# Substitutions in a minibinder against an ABC transporter ATP-binding protein

The target is an ABC transporter ATP-binding protein from Paenibacillus, or possibly one domain of it.

Target sequence: MGALLTCSNLGKRYGSTEAVRNLELHLEENTIYGLLGPNGAGKTTLLNMMTGGAFPDYGSIQISGATLKRGETPRGICYVREKNLFFGGAKVIEVLRLASAFHENWNWYYAQSLLKTFKLNPDQKIRQLSRGMESLVGNIIGLASRAPITVF

Starting binder: MISLKEILKELLKIIKEKFKSKKKKKKKIDDNETAIFPLDGKDADKIYELIGKIPDDPSRLYLLNLN

This is the structural model for those sequences.
């Protein structure tokens, strides 16, 4: 019933292109949404603003009732990107440990269960993984984070 | 073992095609046909089956980034 994401009169412009214009958006808890559209358009811009990669030119974004402020890392969202920027010298377990520090609802039992299911060696370094196996690390982070908002 | 990513991509392809036939449910967010829509219960159940639903999860929202 409550909204976990609220955009009010949200806008972002890049040069002459208004990527997001006067957006009113209310996404509710306990709901799965599809976000359909080409990359490099309003979809990407909205996701960047939700995750702190860009800040709105006007309007506001609230996540779990908290308005996002310039210079702050948004809380309550976990974005599982197709291409993750993990440190290649880090071990899988070290990546998960770092991620767990950003997510108050992180579930280590579930994270370890997923490591076993995917047959990922927690002591293996990221650079030693195939692209498919590296992508699974991102999926584990998304699933184990138990963030209010998870983007896949 | 089939990766979760590959299974999700196949299901999302099916959902994307159903979304194109149900245009009146979507919320337009830009001029390039970017849209957001809730999944119906049947499609949502398929997603939960794939990603697992942890008992006693806090209130959550999933956003599936479709191309």
């Amino acid at each position: 019933m409550g909204a976990l994401l609220t955009c009010s009169n949200l806008g972002k412009r890049y040069g002459s292109t208004e990527a997001v214009r006067n957006l009113e958006l209310h996404l509710e808890e306990n709901t799965i949404y599809g976000l359909l559209g080409p990359n490099g358009a309003g979809k990407t811009t909205l996701l960047n603003m939700m995750t702190g990669g860009a800040f709105p030119d006007y309007g506001s974004i609230q996540i779990s009732g908290a308005t996002l402020k310039r210079g702050e890392t948004p809380r309550g969202i976990c974005y599982v990107r197709e291409k993750n920027l993990f440190f290649g010298g880090a071990k899988v377990i070290e990546v998960l440990r770092l991620a767990s520090a950003f997510h108050e609802n992180w579930n280590w039992y579930y994270a370890q269960s997923l490591l076993k299911t995917f047959k990922l060696n927690p002591d293996q370094k990221i650079r030693q993984l195939s692209r498919g196996m590296e992508s699974l690390v991102g999926n584990i982070i998304g699933l184990a984070s138990r963030a209010p908002i998870t983007v896949f | 073992m089939i990766s979760l990513k590959e299974i999700l991509k196949e299901l999302l392809k099916i959902i994307k095609e159903k979304f194109k036939s149900k245009k009146k449910k979507k919320k337009k967010i830009d001029d390039n046909e970017t849209a957001i829509f809730p999944l119906d219960g049947k499609d949502a159940d398929k997603i939960y089956e794939l990603i697992g639903k942890i008992p006693d999860d806090p209130s959550r929202l999933y956003l599936l980034n479709l191309n």

All structures and effects on binding described here come from computed models of the complex, not from measurements.

Mutant 1. With D57N, L61N and L66V in the binder, predicted binding is much weaker. In the starting design, D57 forms a salt bridge with target R146, and L61, on the binder's second strand, rests against target L4, L27, Y33 and I149. A polar amide probably suits that hydrophobic patch poorly, but the mutant cannot be placed reliably, so the cause is uncertain. The starting design remains the running best.

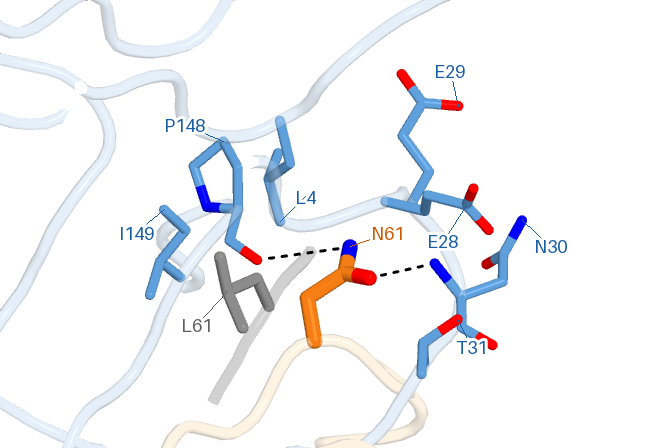
Binder L61N near target L4, P148 and I149, with the old side chain gray, the new one orange and target residues blue. Each close-up shows one of several predicted models, with close polar atoms joined by dashes; a bond that most other predictions lack is treated as absent in the text.

Mutant 2. L8K, A35V, L61V and N67G together are expected to help, and all are carried forward. K8, on the binder's first helix, gains a hydrogen bond to the backbone of target F152. V61 keeps its backbone hydrogen bonds and still meets target L4, L27 and Y33, while V35 stays paired with target L36. Valine favors strands, which may contribute at both positions, though no substitution is tested alone.

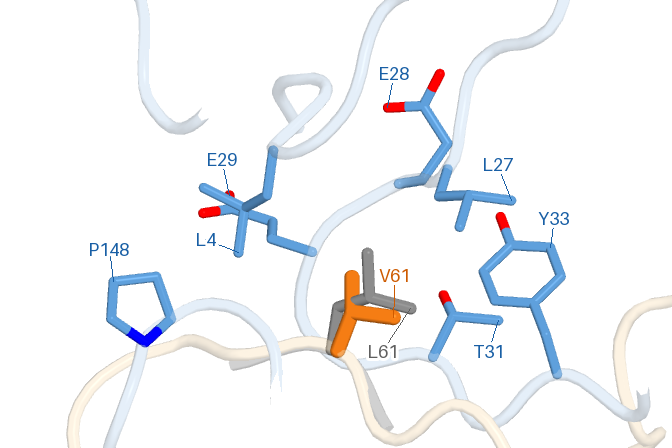
Binder L61V beside target L4, L27 and Y33.

Mutant 3. K27M, P58Q, R60T and G67K make predicted binding far weaker than for the running best. Binder R60 reaches from a loop to hydrogen-bond with target T150 and the backbone of L143, whereas the shorter threonine makes neither bond. Q58 loses the proline's contact with target R146, and K67 brings a positive charge near that same arginine. The binder also shifts on the target, so the loss may go beyond these local changes.

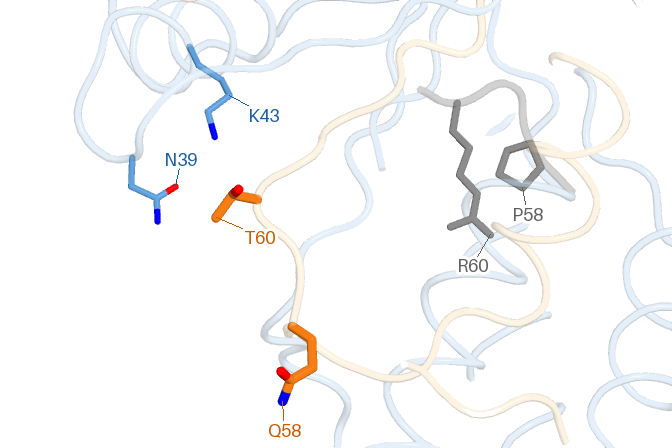
Binder R60T and P58Q with target N39 and K43, the old binder laid onto the new pose.

Mutant 4. Combining L12R, F19L, F37N and N65Q is expected to hurt. On the binder's first helix, R12 only grazes target L36, which the leucine lay against. On its first strand, N37 keeps the backbone bond to target G34 but loses the ring's packing there. These nonpolar losses may outweigh the new reach of Q65 toward target L47, Y79 and V151.

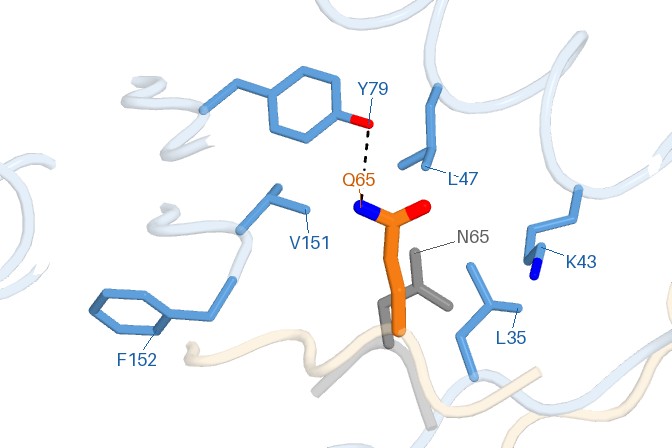
Binder N65Q among target K43, L47, Y79 and V151.

Mutant 5. For I51L, R60M and Y62R, predicted binding is weaker. Methionine cannot reproduce the hydrogen bonds from binder R60 to target L143 and T150. R62 makes its own bond to target T150, but puts a charged side chain against target I32 and F152, which plausibly prefer a nonpolar neighbor. Binder L51 also sits more loosely on target L143.

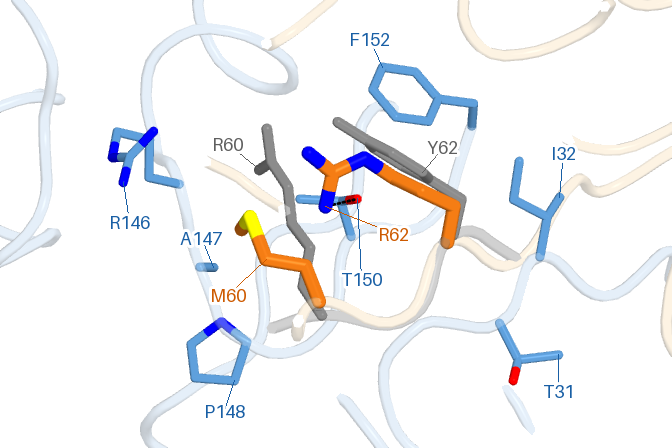
Binder R60M and Y62R with target I32, R146, T150 and F152.

Mutant 6. M1L, I36F and L64V are expected to hurt considerably. The larger F36 extends the first strand's contacts to target L35 and L46. However, V64 keeps only its backbone pairing and no longer reaches target I32 and F152, and binder residue 1 leaves target F118. Added contact in one place seems unable to make up for packing lost elsewhere.

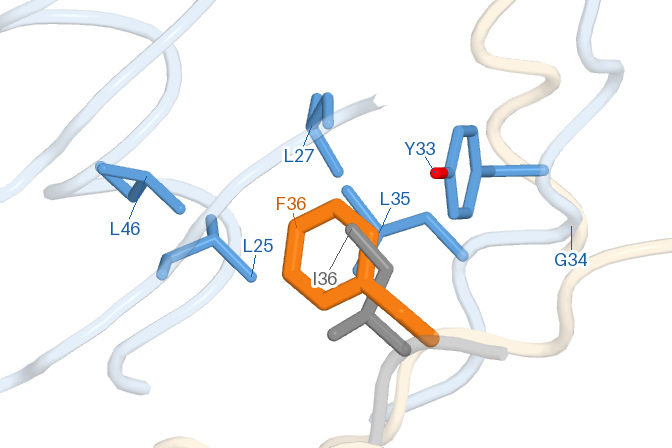
Binder I36F among target L25, L27, Y33, L35 and L46.

Mutant 7. With M1V, L12A, K27I and D56W, predicted binding weakens. Binder A12 falls short of target L36. In the binder's loops, I27 exchanges a hydrogen bond to target E24 for contact with L25, and W56 exchanges one to target R146 for contact with I32. The new hydrophobic contacts apparently do not repay these losses.

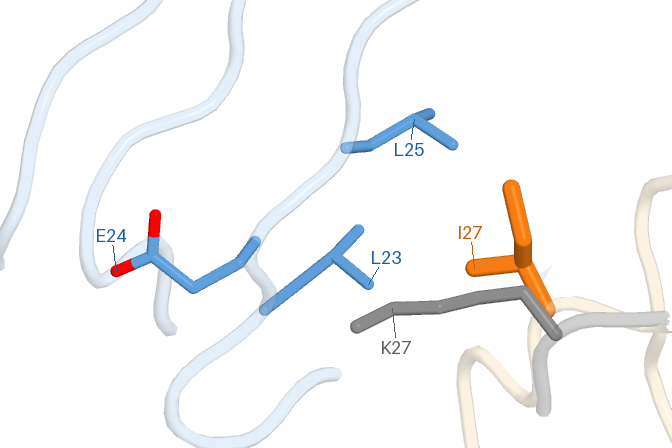
Binder K27I beside target L23, E24 and L25.

Mutant 8. I2F, I51L and Y62I give stronger predicted binding, and this mutant replaces mutant 2 as the running best. Binder I62 keeps its pairing with target T31 and Y33 and its contacts with I32 and F152, giving up T150. A branched, strand-favoring hydrophobic residue may suit this spot. F2 and L51 only brush the target, so the contacts do not fully explain the gain.

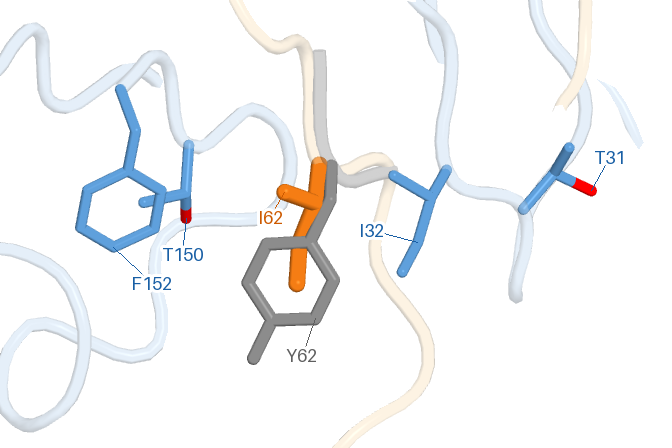
Binder Y62I with target T31, I32, T150 and F152.

Mutant 9. The set S3R, L4P, N32Q and R60Q is expected to hurt badly. Proline lacks a backbone NH and may distort the start of the binder's first helix: residue 4 leaves target F152, and binder K5, K8 and L12 all lose contacts. Q60 makes new bonds to the target backbone, but gives up those from arginine to target G142, L143 and T150.

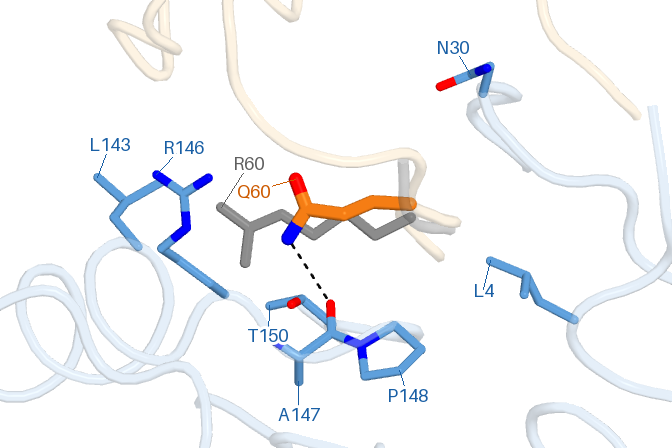
Binder R60Q near target N30, L143, A147 and T150.

Mutant 10. After I29M, T34H, P38V and I62Y, predicted binding is much weaker. In the running best, binder I29 meets target L23, T34 meets target G37 and K43, and P38 meets target Y33. The mutant has no dependable modelled position to compare. Tyrosine at 62 is accommodated in earlier designs, so its return alone seems unlikely to explain this.

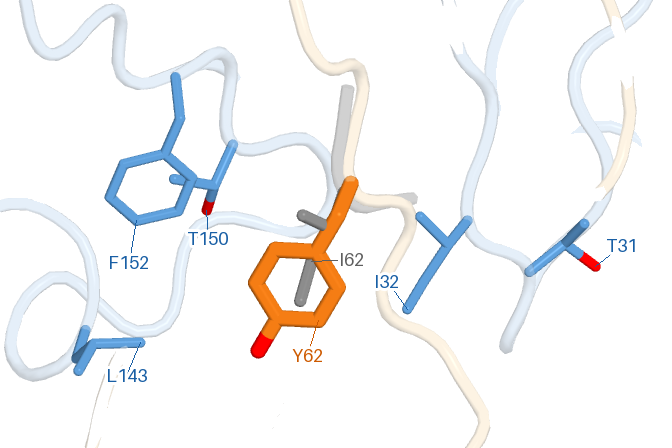
Binder I62Y near target I32, L143, T150 and F152.

Mutant 11. K5Y, P38I and L63F are expected to hurt severely. Binder L63 normally sits among target Y33, L35 and V151, where a rigid ring may be too bulky. P38 is also replaced, as in mutant 10, and again the binder cannot be placed with confidence. Either explanation remains tentative.

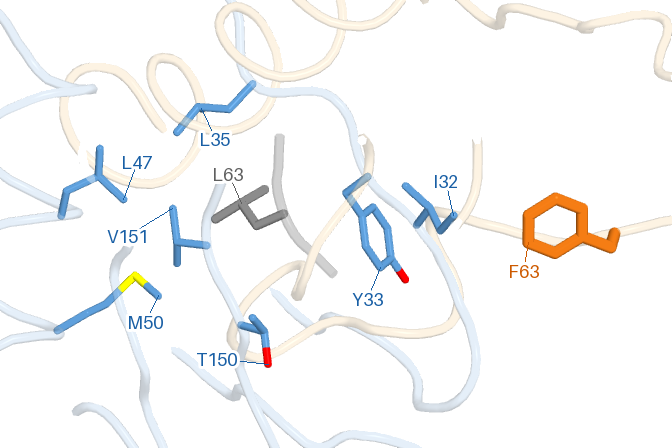
Binder L63F laid onto the earlier design's pose, among target Y33, L35 and V151.

Mutant 12. V35P, G52N, V61A and N65D leave predicted binding far weaker. Proline could interrupt the backbone pairing of binder residue 35 with target L36. Alanine would fill less of the patch around target L27 and Y33, and aspartate changes a side chain that hydrogen-bonds with target K43 and Y79. No reliable complex emerges to distinguish these possibilities.

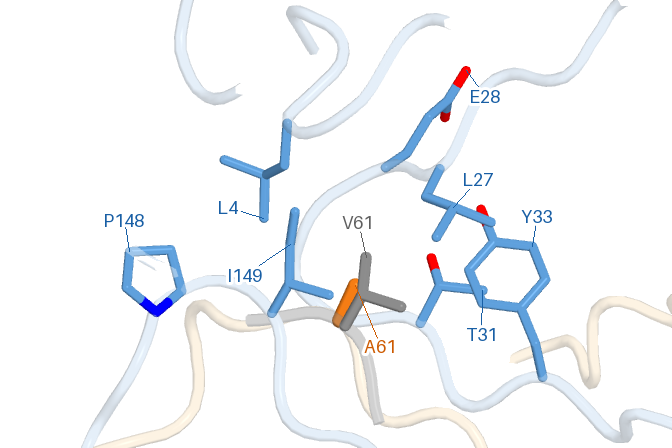
Binder V61A beside target L4, L27, Y33 and I149.

Mutant 13. The pair K28Y and E33G is expected to help, and both join the running best. Each lies in a binder loop. Residue 28 has no lasting target contact before or after, and residue 33 still just skims target L36, G37 and P38. Glycine might ease the turn into the first strand, but these contacts leave the gain unexplained.

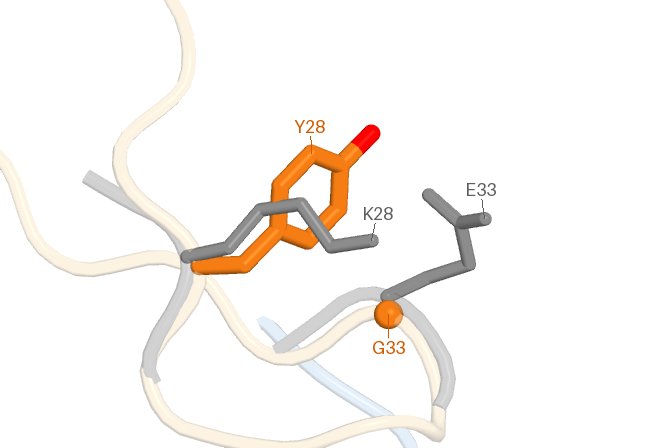
Binder E33G and K28Y, with no target residue close enough to be drawn.

Mutant 14. With I54D, V61I, I62Y and L63I, predicted binding is weaker than for mutant 13. The binder's second strand keeps its backbone pairing, with I61 adding contact with target E28 and Y62 with target T150. I63 trades target Y33 for L27, and nearby binder S59 loses target E29 and N30. Side-chain shape seems to matter even when the strand stays largely hydrophobic.

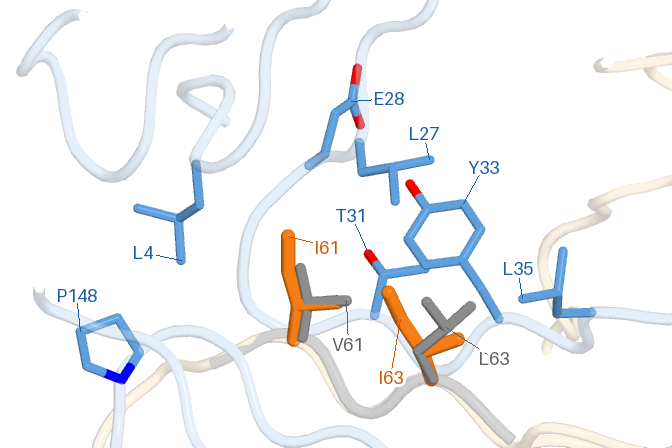
Binder V61I and L63I with target L27, E28, Y33 and L35.

Mutant 15. G52A and S59F are expected to hurt a great deal. Binder S59 lies against target E29 and hydrogen-bonds to N30, whereas phenylalanine abandons both for target R146. A52 trades a glancing contact with target Y110 for similarly faint ones with L114 and L143. Either the lost polar contact or a less flexible loop could be responsible.

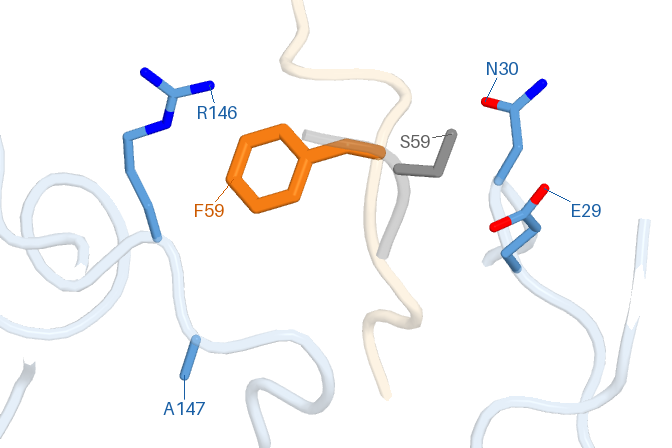
Binder S59F near target E29, N30 and R146.

Mutant 16. I54K, S59Y and I62F leave predicted binding about the same and are not kept. Binder K54 gains hydrogen bonds to target Y110 and T117, and F62 adds contact with target L143 and T150. Y59 stays against target E29 and N30 but loses the serine's hydrogen bond. Gains and losses may cancel, and a ring at 59 or 62 is evidently tolerable in this combination.

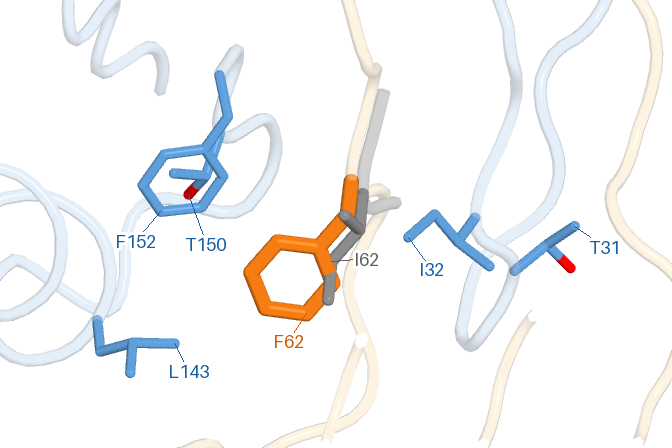
Binder I62F among target I32, L143, T150 and F152.

The best design overall is mutant 13, whose predicted binding is far stronger than the starting design's and whose interface is modelled with confidence. It carries I2F, L8K, K28Y, E33G, A35V, I51L, L61V, Y62I and N67G.

Final binder: MFSLKEIKKELLKIIKEKFKSKKKKKKYIDDNGTVIFPLDGKDADKIYELLGKIPDDPSRVILLNLG

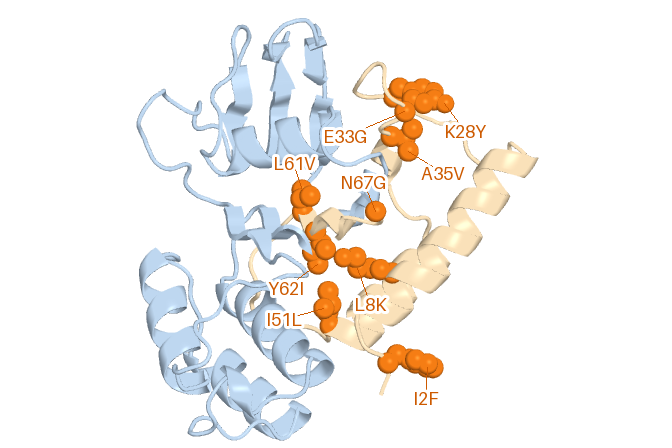
The whole final complex, with the target pale blue, the binder pale orange and side chains that differ from the start as orange spheres.

The predictions favor a binder that pairs its strands with the target's. Binder residues 35 to 39 hydrogen-bond along target I32 to L36, and residues 60 to 67 run between target N30 to G37 and P148 to F152. Hydrophobic side chains of moderate size support this pairing: binder I36, V61 and L63 face the surface around target Y33, while I62 and L64 cover target I32 and F152. Around this core, the favored designs keep F37, P38 and L12 for packing, and S59, R60 and N65 for hydrogen bonds.

The predictions disfavor a polar or very small residue at binder position 61, a charge at 62, a ring at 63, a shorter side chain at 64, replacement of L12, P38 or R60, and new prolines in the first helix or strand. Because every mutant combines substitutions, each of these preferences is an inference.